A valine on a β-strand, its backbone open to hydrogen bonding, marked this site on a phosphatase from Bacteroidota. A cysteine lay beside it, and a loop and a helix followed. The binder was a nanobody. All structures and binding effects described here came from computation, not measurement.

Target sequence: MTQTVIFDMDGVIIDSEPLHHISQKKLIQRLGFSQTDEEMQNFIGTSSKNMWQTLKNQYTLPHSVEELMEMGLQSYFEILDQTTIEPIAGVRELIENLSVQKIRLVLASSSERKSIDKVLKLFSLEKYFDCCISGAEFIQSKPHPGIFLAALHKTQTQPHQAVVIEDSTNGIKAAKAAGIFCFGYDNPHSPGQALHLSDCVIDSFLHPGITDIILRK

Starting nanobody: QVQLQESGGGLVQAGGSLRLSCAASGNINSNNAYGWYRQAPGKEREFVAGISGNGLTVYADSVKGRFTISRDNAKNTVYLQMNSLKPEDTAVYYCAVDLKGVLRLSGDYDYWGQGTQVTVSS

Here is the predicted structure of the unmutated complex.
């Protein structure tokens, strides 16, 4: 019996990668330099701190790295406020249906607490989640299972009583390392996903088989 | 490299039963996943039932409680037992296989069969 469903945020609730791309381009323009798409891609997988340290040195920026990181976050929030954006298609309906079924919902995201709070408030989804866990507060990030183990602990849920919905290779690996059933969401903005490592691949949150698996498990 | 052959279709009265079979041949193993899909005239192909490499089963709401998917790995065959058939079940039924063993509810399977017609008369 599934008691808890754990949602990833980026790539599951919000299609955030295109928005991060836009916000980065706008911020660097304000700072007086530009990057090609290739240059921006070279920082994928590095920390925000390391990226800004490199750019600060390269372009002799007067700001501290911490100031640049905060400017990056605020640039992203400006894009979120200026854009008519909705949750990824069908995910609100799935969240609402699971809530009606009395299933406990947890958000577990690699993003910082401020980003989690911003997105949930923007979409009016705060009320559905019993708790929200920020991976930024952990020493070891996905694929380490720590964030999902913390979700189980906070909800007093055994691994076999939980389900994870993830879109990323590292997130899927983390869920499986925690011993939790994982739906792999095929997000077109997440190329190279190792979806075959999940227990079930989905490309729509509206598929009735999702709730069937969750309720019957 | 993989061939799927459906059988067991035909004409049946409403309330009746049929058992569909899908025999897989070629470069196949026991860890694959199978899906059953159907397509009525003028409609899109829709998911019916699926079974993963490790035995997870899932059903569309319209067939839940009436249809049962099962497999016989010794014969590389998946079955769809269809009970309490309705005219709305009339369609061509297709078998599909995923060689990595993952259920793909609305996804892209590696190989598809040619289909078998099921017609349910009132």
């Amino acid at each position: 019996m599934t008691q808890t469903v754990i949602f990833d945020m980026d790539g599951v609730i919000i299609d955030s990668e295109p928005l991060h791309h836009i916000s980065q381009k706008k911020l660097i323009q304000r700072l007086g330099f530009s990057q090609t798409d290739e240059e921006m891609q070279n920082f994928i997988g590095t920390s925000s701190k390391n990226m800004w340290q490199t750019l600060k040195n390269q372009y002799t920026l007067p700001h501290s790295v911490e100031e640049l990181m905060e400017m990056g976050l605020q640039s992203y929030f400006e894009i979120l406020d200026q854009t008519t954006i909705e949750p990824i298609a069908g995910v609100r309906e799935l969240i609402e249906n699971l809530s009606v079924q009395k299933i406990r919902l947890v958000l577990a995201s690699s993003s910082e607490r401020k980003s989690i709070d911003k997105v949930l408030k923007l979409f009016s989804l705060e009320k559905y989640f019993d708790c929200c866990i920020s991976g930024a507060e952990f020493i070891q990030s996905k694929p380490h299972p720590g964030i999902f183990l913390a979700a189980l602990h906070k909800t007093q849920t055994q691994p076999h009583q939980a389900v994870v919905i993830e879109d990323s290779t590292n997130g899927i690996k983390a869920a499986k390392a925690a011993g939790i059933f994982c739906f792999g969401y095929d997000n077109p903005h997440s190329p190279g996903q190792a979806l075959h490592l999940s227990d079930c691949v989905i490309d729509s949150f509206l598929h009735p088989g999702i709730t069937d698996i969750i309720l019957r498990k | 490299q993989v061939q799927l052959q459906e059988s067991g279709g035909g004409l049946v009265q409403a309330g009746g039963s049929l058992r569909l079979s899908c025999a897989a041949s070629g470069n196949i193993n026991s860890n694959n996943a199978y899906g059953w899909y159907r397509q009525a005239p003028g409609k899109e192909r829709e998911f019916v039932a699926g079974i993963s490499g490790n035995g997870l089963t899932v059903y569309a709401d319209s067939v839940k409680g009436r249809f049962t998917i099962s497999r016989d790995n010794a014969k590389n065959t998946v079955y769809l037992q269809m009970n309490s058939l309705k005219p709305e079940d009339t369609a061509v039924y297709y078998c599909a296989v995923d060689l990595k063993g993952v259920l793909r509810l609305s996804g892209d399977y590696d190989y598809w069969g040619q289909g078998t017609q099921v017609t349910v008369s009132s």

Numbering is sequential along each chain rather than by an antibody scheme; residues numbered above 180 are the target's, and the rest are the binder's. Initially, Leu103 and Leu105 in CDR3 paired their backbones with that valine, Val201, while Leu56 and Val58 in CDR2 rested against the helix at Ile213. Each step edited the best design so far, called the reference.

## Step 1: Lys100Arg + Leu105Arg

Lys100Arg + Leu105Arg scored far below the reference. Lys100 had touched the target's His196, and Leu105 had nestled among Cys200, Ile202, His207 and Gly209. The variant had no reliable pose. A charge in that largely nonpolar niche was a plausible cause, but the two edits were not separated here.

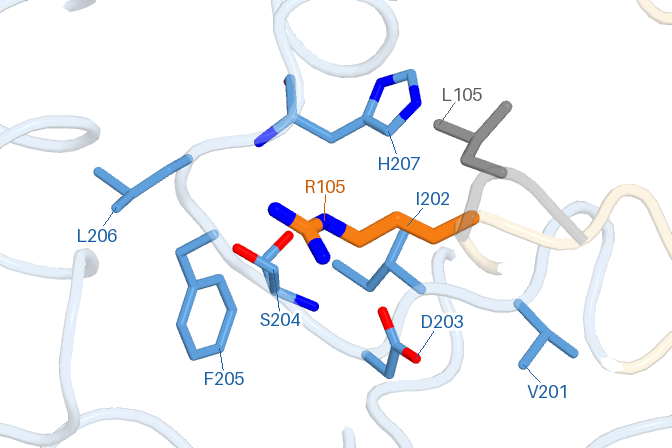
Leu105Arg is overlaid on the earlier pose near target Val201, Ile202 and His207, with the old side chain gray, the new one orange and target residues blue. Dashes in these pictures mark polar contacts in a single prediction; the discussion ignores those that don't recur across predictions.

## Step 2: Leu105Met

Leu105Met alone was computed to be strongly unfavorable. Methionine kept the nonpolar character but replaced a compact branch with a longer, flexible chain. It may have fitted less well between the target's strand and His207, though no dependable pose emerged to confirm this.

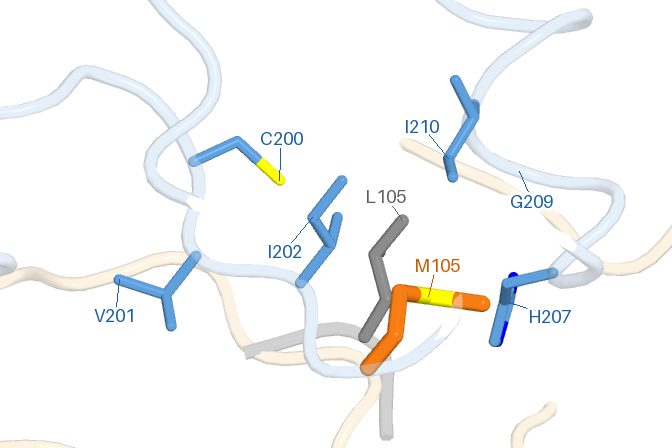
Leu105Met is superimposed on the earlier pose beside target Cys200, Ile202 and His207.

## Step 3: Leu56Ser

Leu56Ser, in CDR2, was expected to hurt. Leucine had covered the target's Phe181 and Ile213, whereas serine hydrogen-bonded to Asp199. The binder shifted, gaining a salt bridge from Asp61 to Arg216 but losing the one from Lys64 to Asp212, along with Phe47's contact with His207. The new polar contacts apparently did not repay the lost hydrophobic packing.

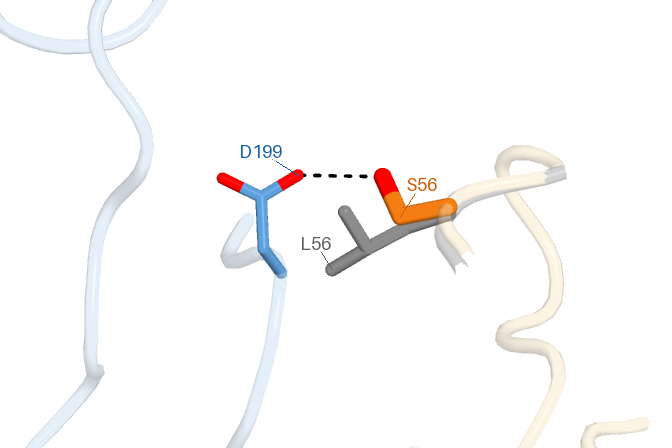
Leu56Ser appears beside target Asp199, with the old binder overlaid on the new pose.

## Step 4: Arg104Gly + Leu105Tyr

Arg104Gly + Leu105Tyr scored far below the reference. Both original CDR3 residues had lain along the target's strand at Val201, and the variant could not be placed with confidence. Glycine may have loosened the loop, or tyrosine may have crowded leucine's niche.

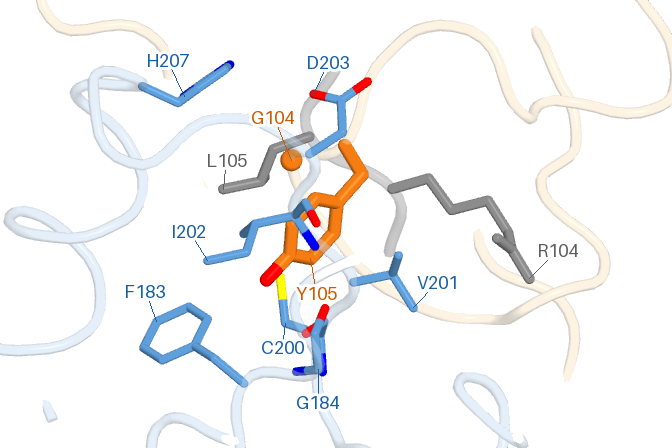
Arg104Gly + Leu105Tyr is laid onto the earlier pose near target Cys200, Val201, Ile202 and His207.

## Step 5: Val58Thr

Val58Thr was computed to be favorable and became the reference. Valine had rested against Gly209 and Ile213 on the target's helix. Threonine, similar in shape, kept the Ile213 contact and added hydrogen bonds to Asp212 and the Gly209 backbone. The backbone of neighboring Tyr59 also bonded to Asp212. The hydroxyl probably satisfied nearby polar groups without demanding more room.

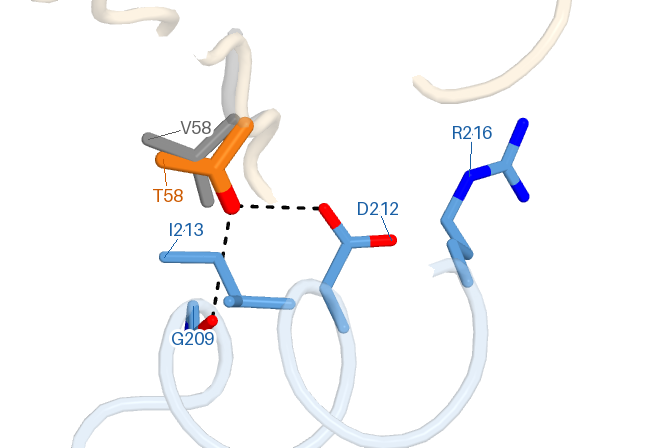
Val58Thr is shown with target Gly209, Asp212, Ile213 and Arg216.

## Step 6: Thr58Met + Ser106Tyr

Thr58Met + Ser106Tyr was expected to hurt badly. Methionine gave up threonine's hydrogen bonds and reached the target's Phe183, Cys200 and Lys217, while CDR3 position 106 moved from Asp203 to His207. The shifted pose also broke Tyr59's bond and brought the binder's Asp61 near the like-charged Asp212. Disruption along the helix likely mattered, although neither edit was tested alone.

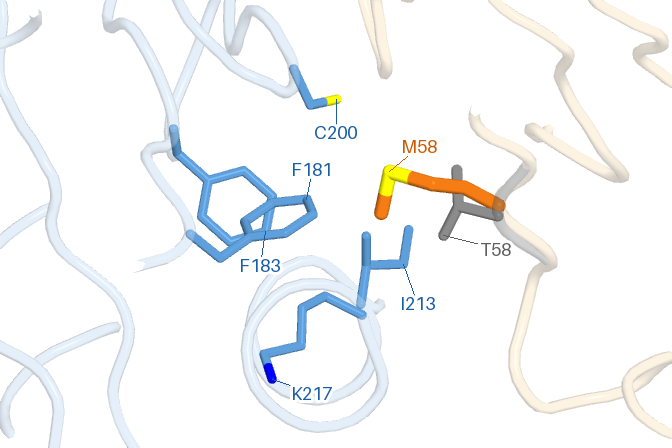
Thr58Met appears near target Phe183, Cys200 and Lys217, with the old binder overlaid on the new pose.

## Step 7: Ser52Leu

Ser52Leu scored level with the reference and was not kept. This CDR2 serine had lacked a stable target contact, but leucine reached Cys200. As the pose shifted, Leu56 also met Cys200 and Asn54 bonded to the Asp199 backbone, while Val102 and Leu105 let go of Cys200. Gains in CDR2 seemed to offset losses in CDR3.

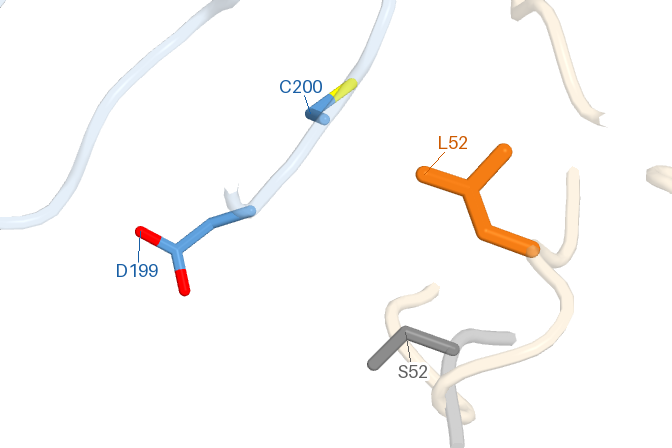
Ser52Leu is shown with target Asp199 and Cys200.

## Step 8: Leu105Met

Leu105Met, now on the Thr58 background, scored below the reference. Methionine retained leucine's contacts and added the target's Ile210, but the hydrogen bonds from Thr58 to Gly209 and from Tyr59 to Asp212 disappeared. Accommodating the longer chain may have disturbed CDR2, so an extra local contact did not mean a better interface.

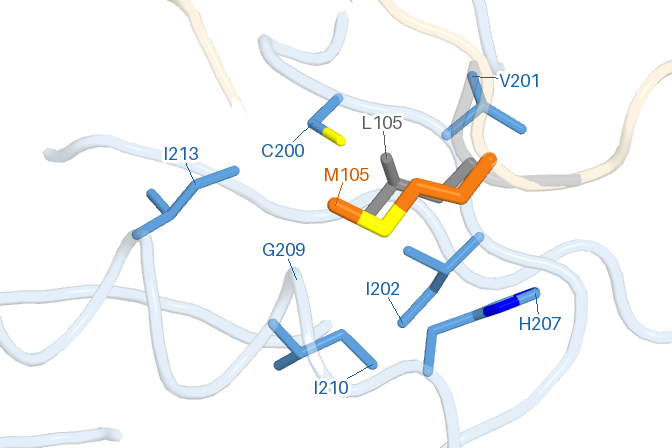
Leu105Met is shown among target Cys200, Ile202, His207 and Ile210.

## Step 9: Leu105Trp

Leu105Trp was computed to be highly unfavorable. Where leucine had fitted between strand and helix while bonding to Val201, tryptophan yielded no trustworthy pose. Its rigid double ring was probably too large for the space.

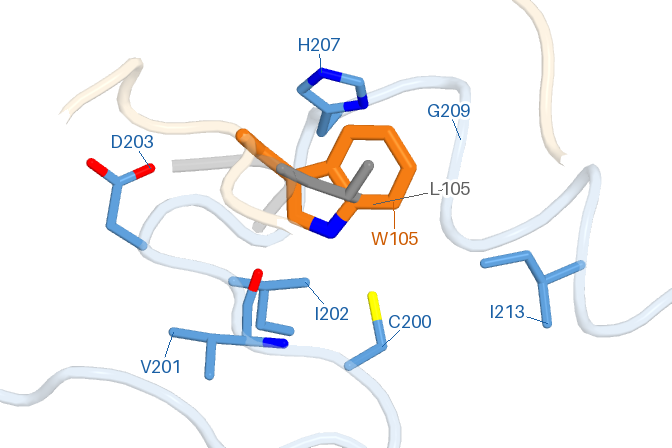
Leu105Trp is overlaid on the earlier pose near target Cys200, Ile202, His207 and Gly209.

## Step 10: Asp108Gly

Asp108Gly, in CDR3, was expected to hurt. It removed a negative charge near the target's Asp186, and CDR3 gained hydrogen bonds to His207 and Asp203. However, Leu56 lost Ile213, Thr58 lost its bond to Gly209, and Tyr59 lost its bond to Asp212. Glycine may have changed how the loop sat, costing more at the helix than relief from repulsion returned.

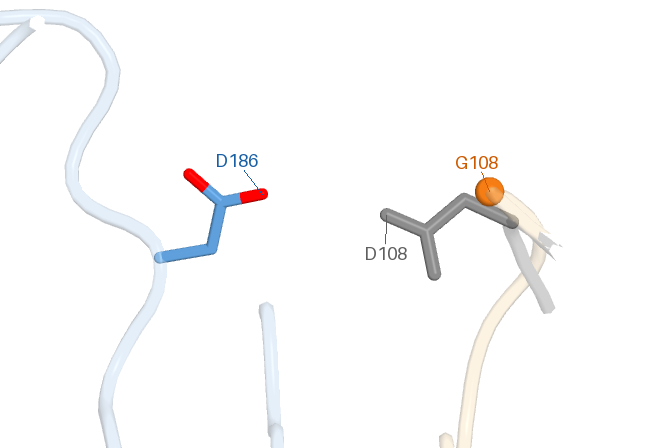
Asp108Gly is shown with target Asp186.

## Step 11: Leu105Thr

Leu105Thr scored below the reference. Threonine abandoned the backbone pairing with Val201 and hydrogen-bonded to Asp203 and Ser204 in the target's loop. In the shifted pose, Leu56 left Phe181 and Ile213, and Asp61 approached Asp212. As in step 3, new hydrogen bonds seemed a poor exchange for nonpolar packing.

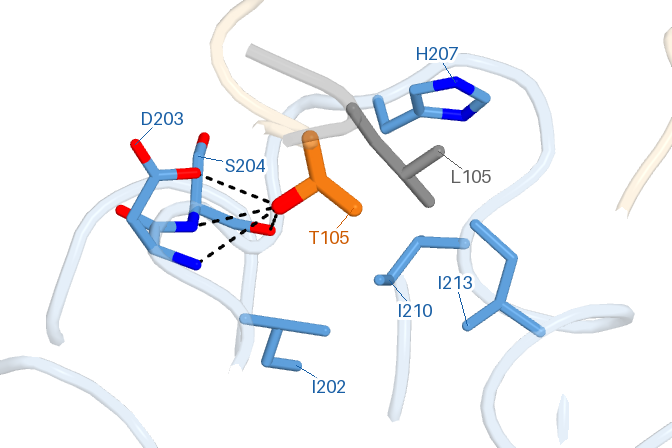
Leu105Thr appears near target Asp203, Ser204 and His207, with the old binder overlaid on the new pose.

## Step 12: Ser52Leu + Leu105Met

Ser52Leu + Leu105Met scored above the reference, and both edits were carried forward. Leu52 settled against Cys200, while Met105 left the strand to lie along Ser204, Leu206 and His207, its backbone bonding to Asp203. Framework Phe47 gained Pro208, Leu56 gained Cys200, and Asn54 bonded to the Asp199 backbone, although several CDR3 contacts were lost.

On the same reference, Leu52 alone had been neutral and Met105 alone unfavorable, so the benefit belonged to the pair. Leu52 plausibly supported a shifted pose in which methionine found a more suitable surface.

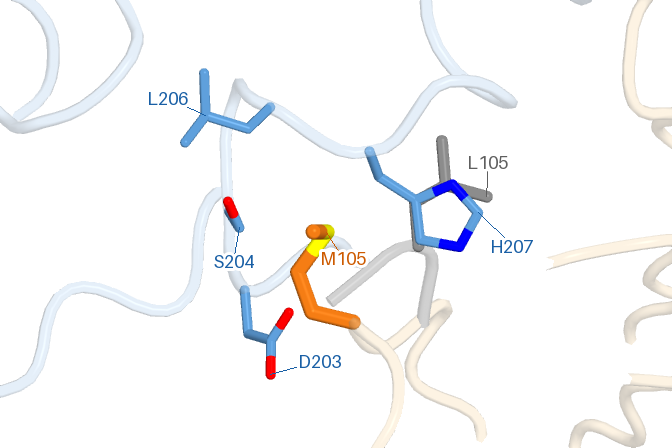
Leu105Met appears with target Asp203, Ser204, Leu206 and His207, with the old binder overlaid on the new pose.

## Step 13: Tyr109Trp

Tyr109Trp was expected to help and joined the reference. Neither aromatic residue at this CDR3 position touched the target consistently, and Arg104 lost a packing contact with Asp203. The contacts did not explain the gain.

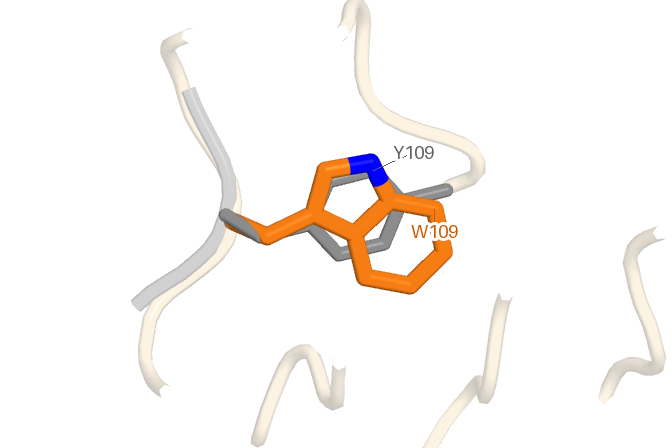
Tyr109Trp is shown with no target residue close enough to draw.

## Step 14: Lys100Arg

Lys100Arg was computed to be about neutral, so lysine stayed. By now Lys100 had no lasting target contact, and arginine only grazed Asp186. Exchanging positive side chains at the rim apparently mattered little.

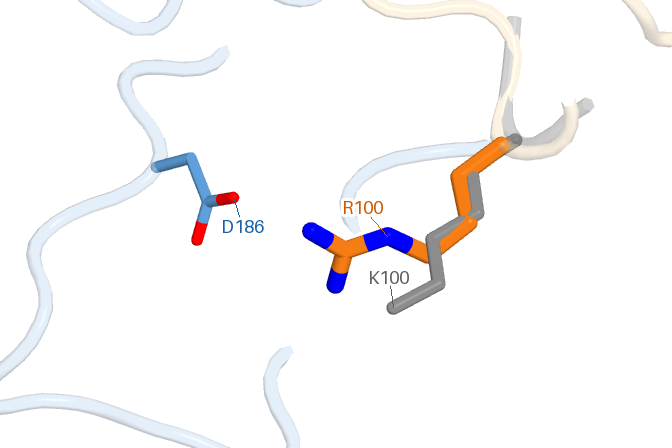
Lys100Arg is shown with target Asp186.

## Step 15: Leu103Phe

Leu103Phe scored far below the reference. Leucine had fitted against the target's Cys200, Ile202 and His207, much as Leu105 once did. Phenylalanine preserved the backbone pairing with Val201 but lost Ile202. A flat ring may have suited this niche poorly, though that loss hardly accounted for so large a drop.

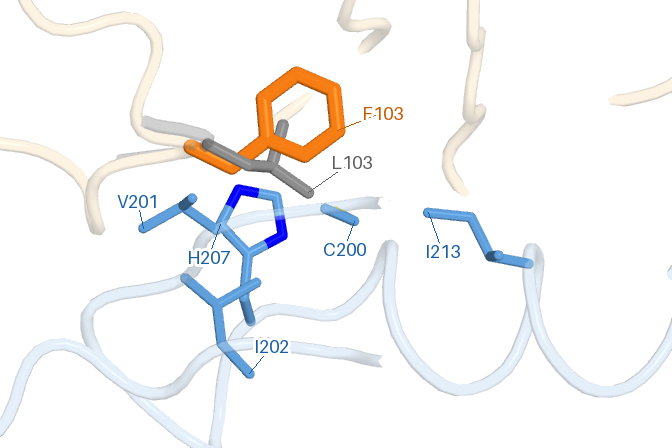
Leu103Phe is shown among target Cys200, Val201, Ile202 and His207.

## The resulting design

The best design carried Ser52Leu + Val58Thr + Leu105Met + Tyr109Trp. It scored far above the starting nanobody, and its interface was predicted with confidence.

Final sequence: QVQLQESGGGLVQAGGSLRLSCAASGNINSNNAYGWYRQAPGKEREFVAGILGNGLTTYADSVKGRFTISRDNAKNTVYLQMNSLKPEDTAVYYCAVDLKGVLRMSGDWDYWGQGTQVTVSS

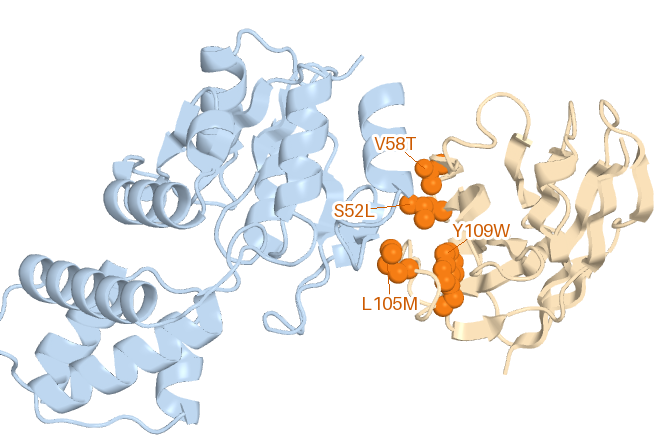
The final complex is shown with the target pale blue, the binder pale orange and the side chains that differ from the start as orange spheres.

## What the target wanted

Along the target's strand, the predictions favored backbone pairing with Val201 and a leucine against Cys200, Ile202 and His207, finally supplied by binder position 103. At the helix, they favored hydrophobic Leu56 over Ile213 and nearby Phe181, and a small hydroxyl-bearing residue at 58 for Gly209 and Asp212, accompanied by Lys64's salt bridge. Methionine at 105 was favored only together with leucine at 52, and tryptophan was preferred to tyrosine at 109 for reasons that remained unclear.

The predictions argued against aromatic rings at 103 or 105, serine at 56, threonine at 105 and glycine at 108. Arginine at 105 and methionine at 58 also looked risky, though each was tried only alongside another edit. Added contacts were generally not worth having when they came at the expense of CDR2's modelled hold on the helix.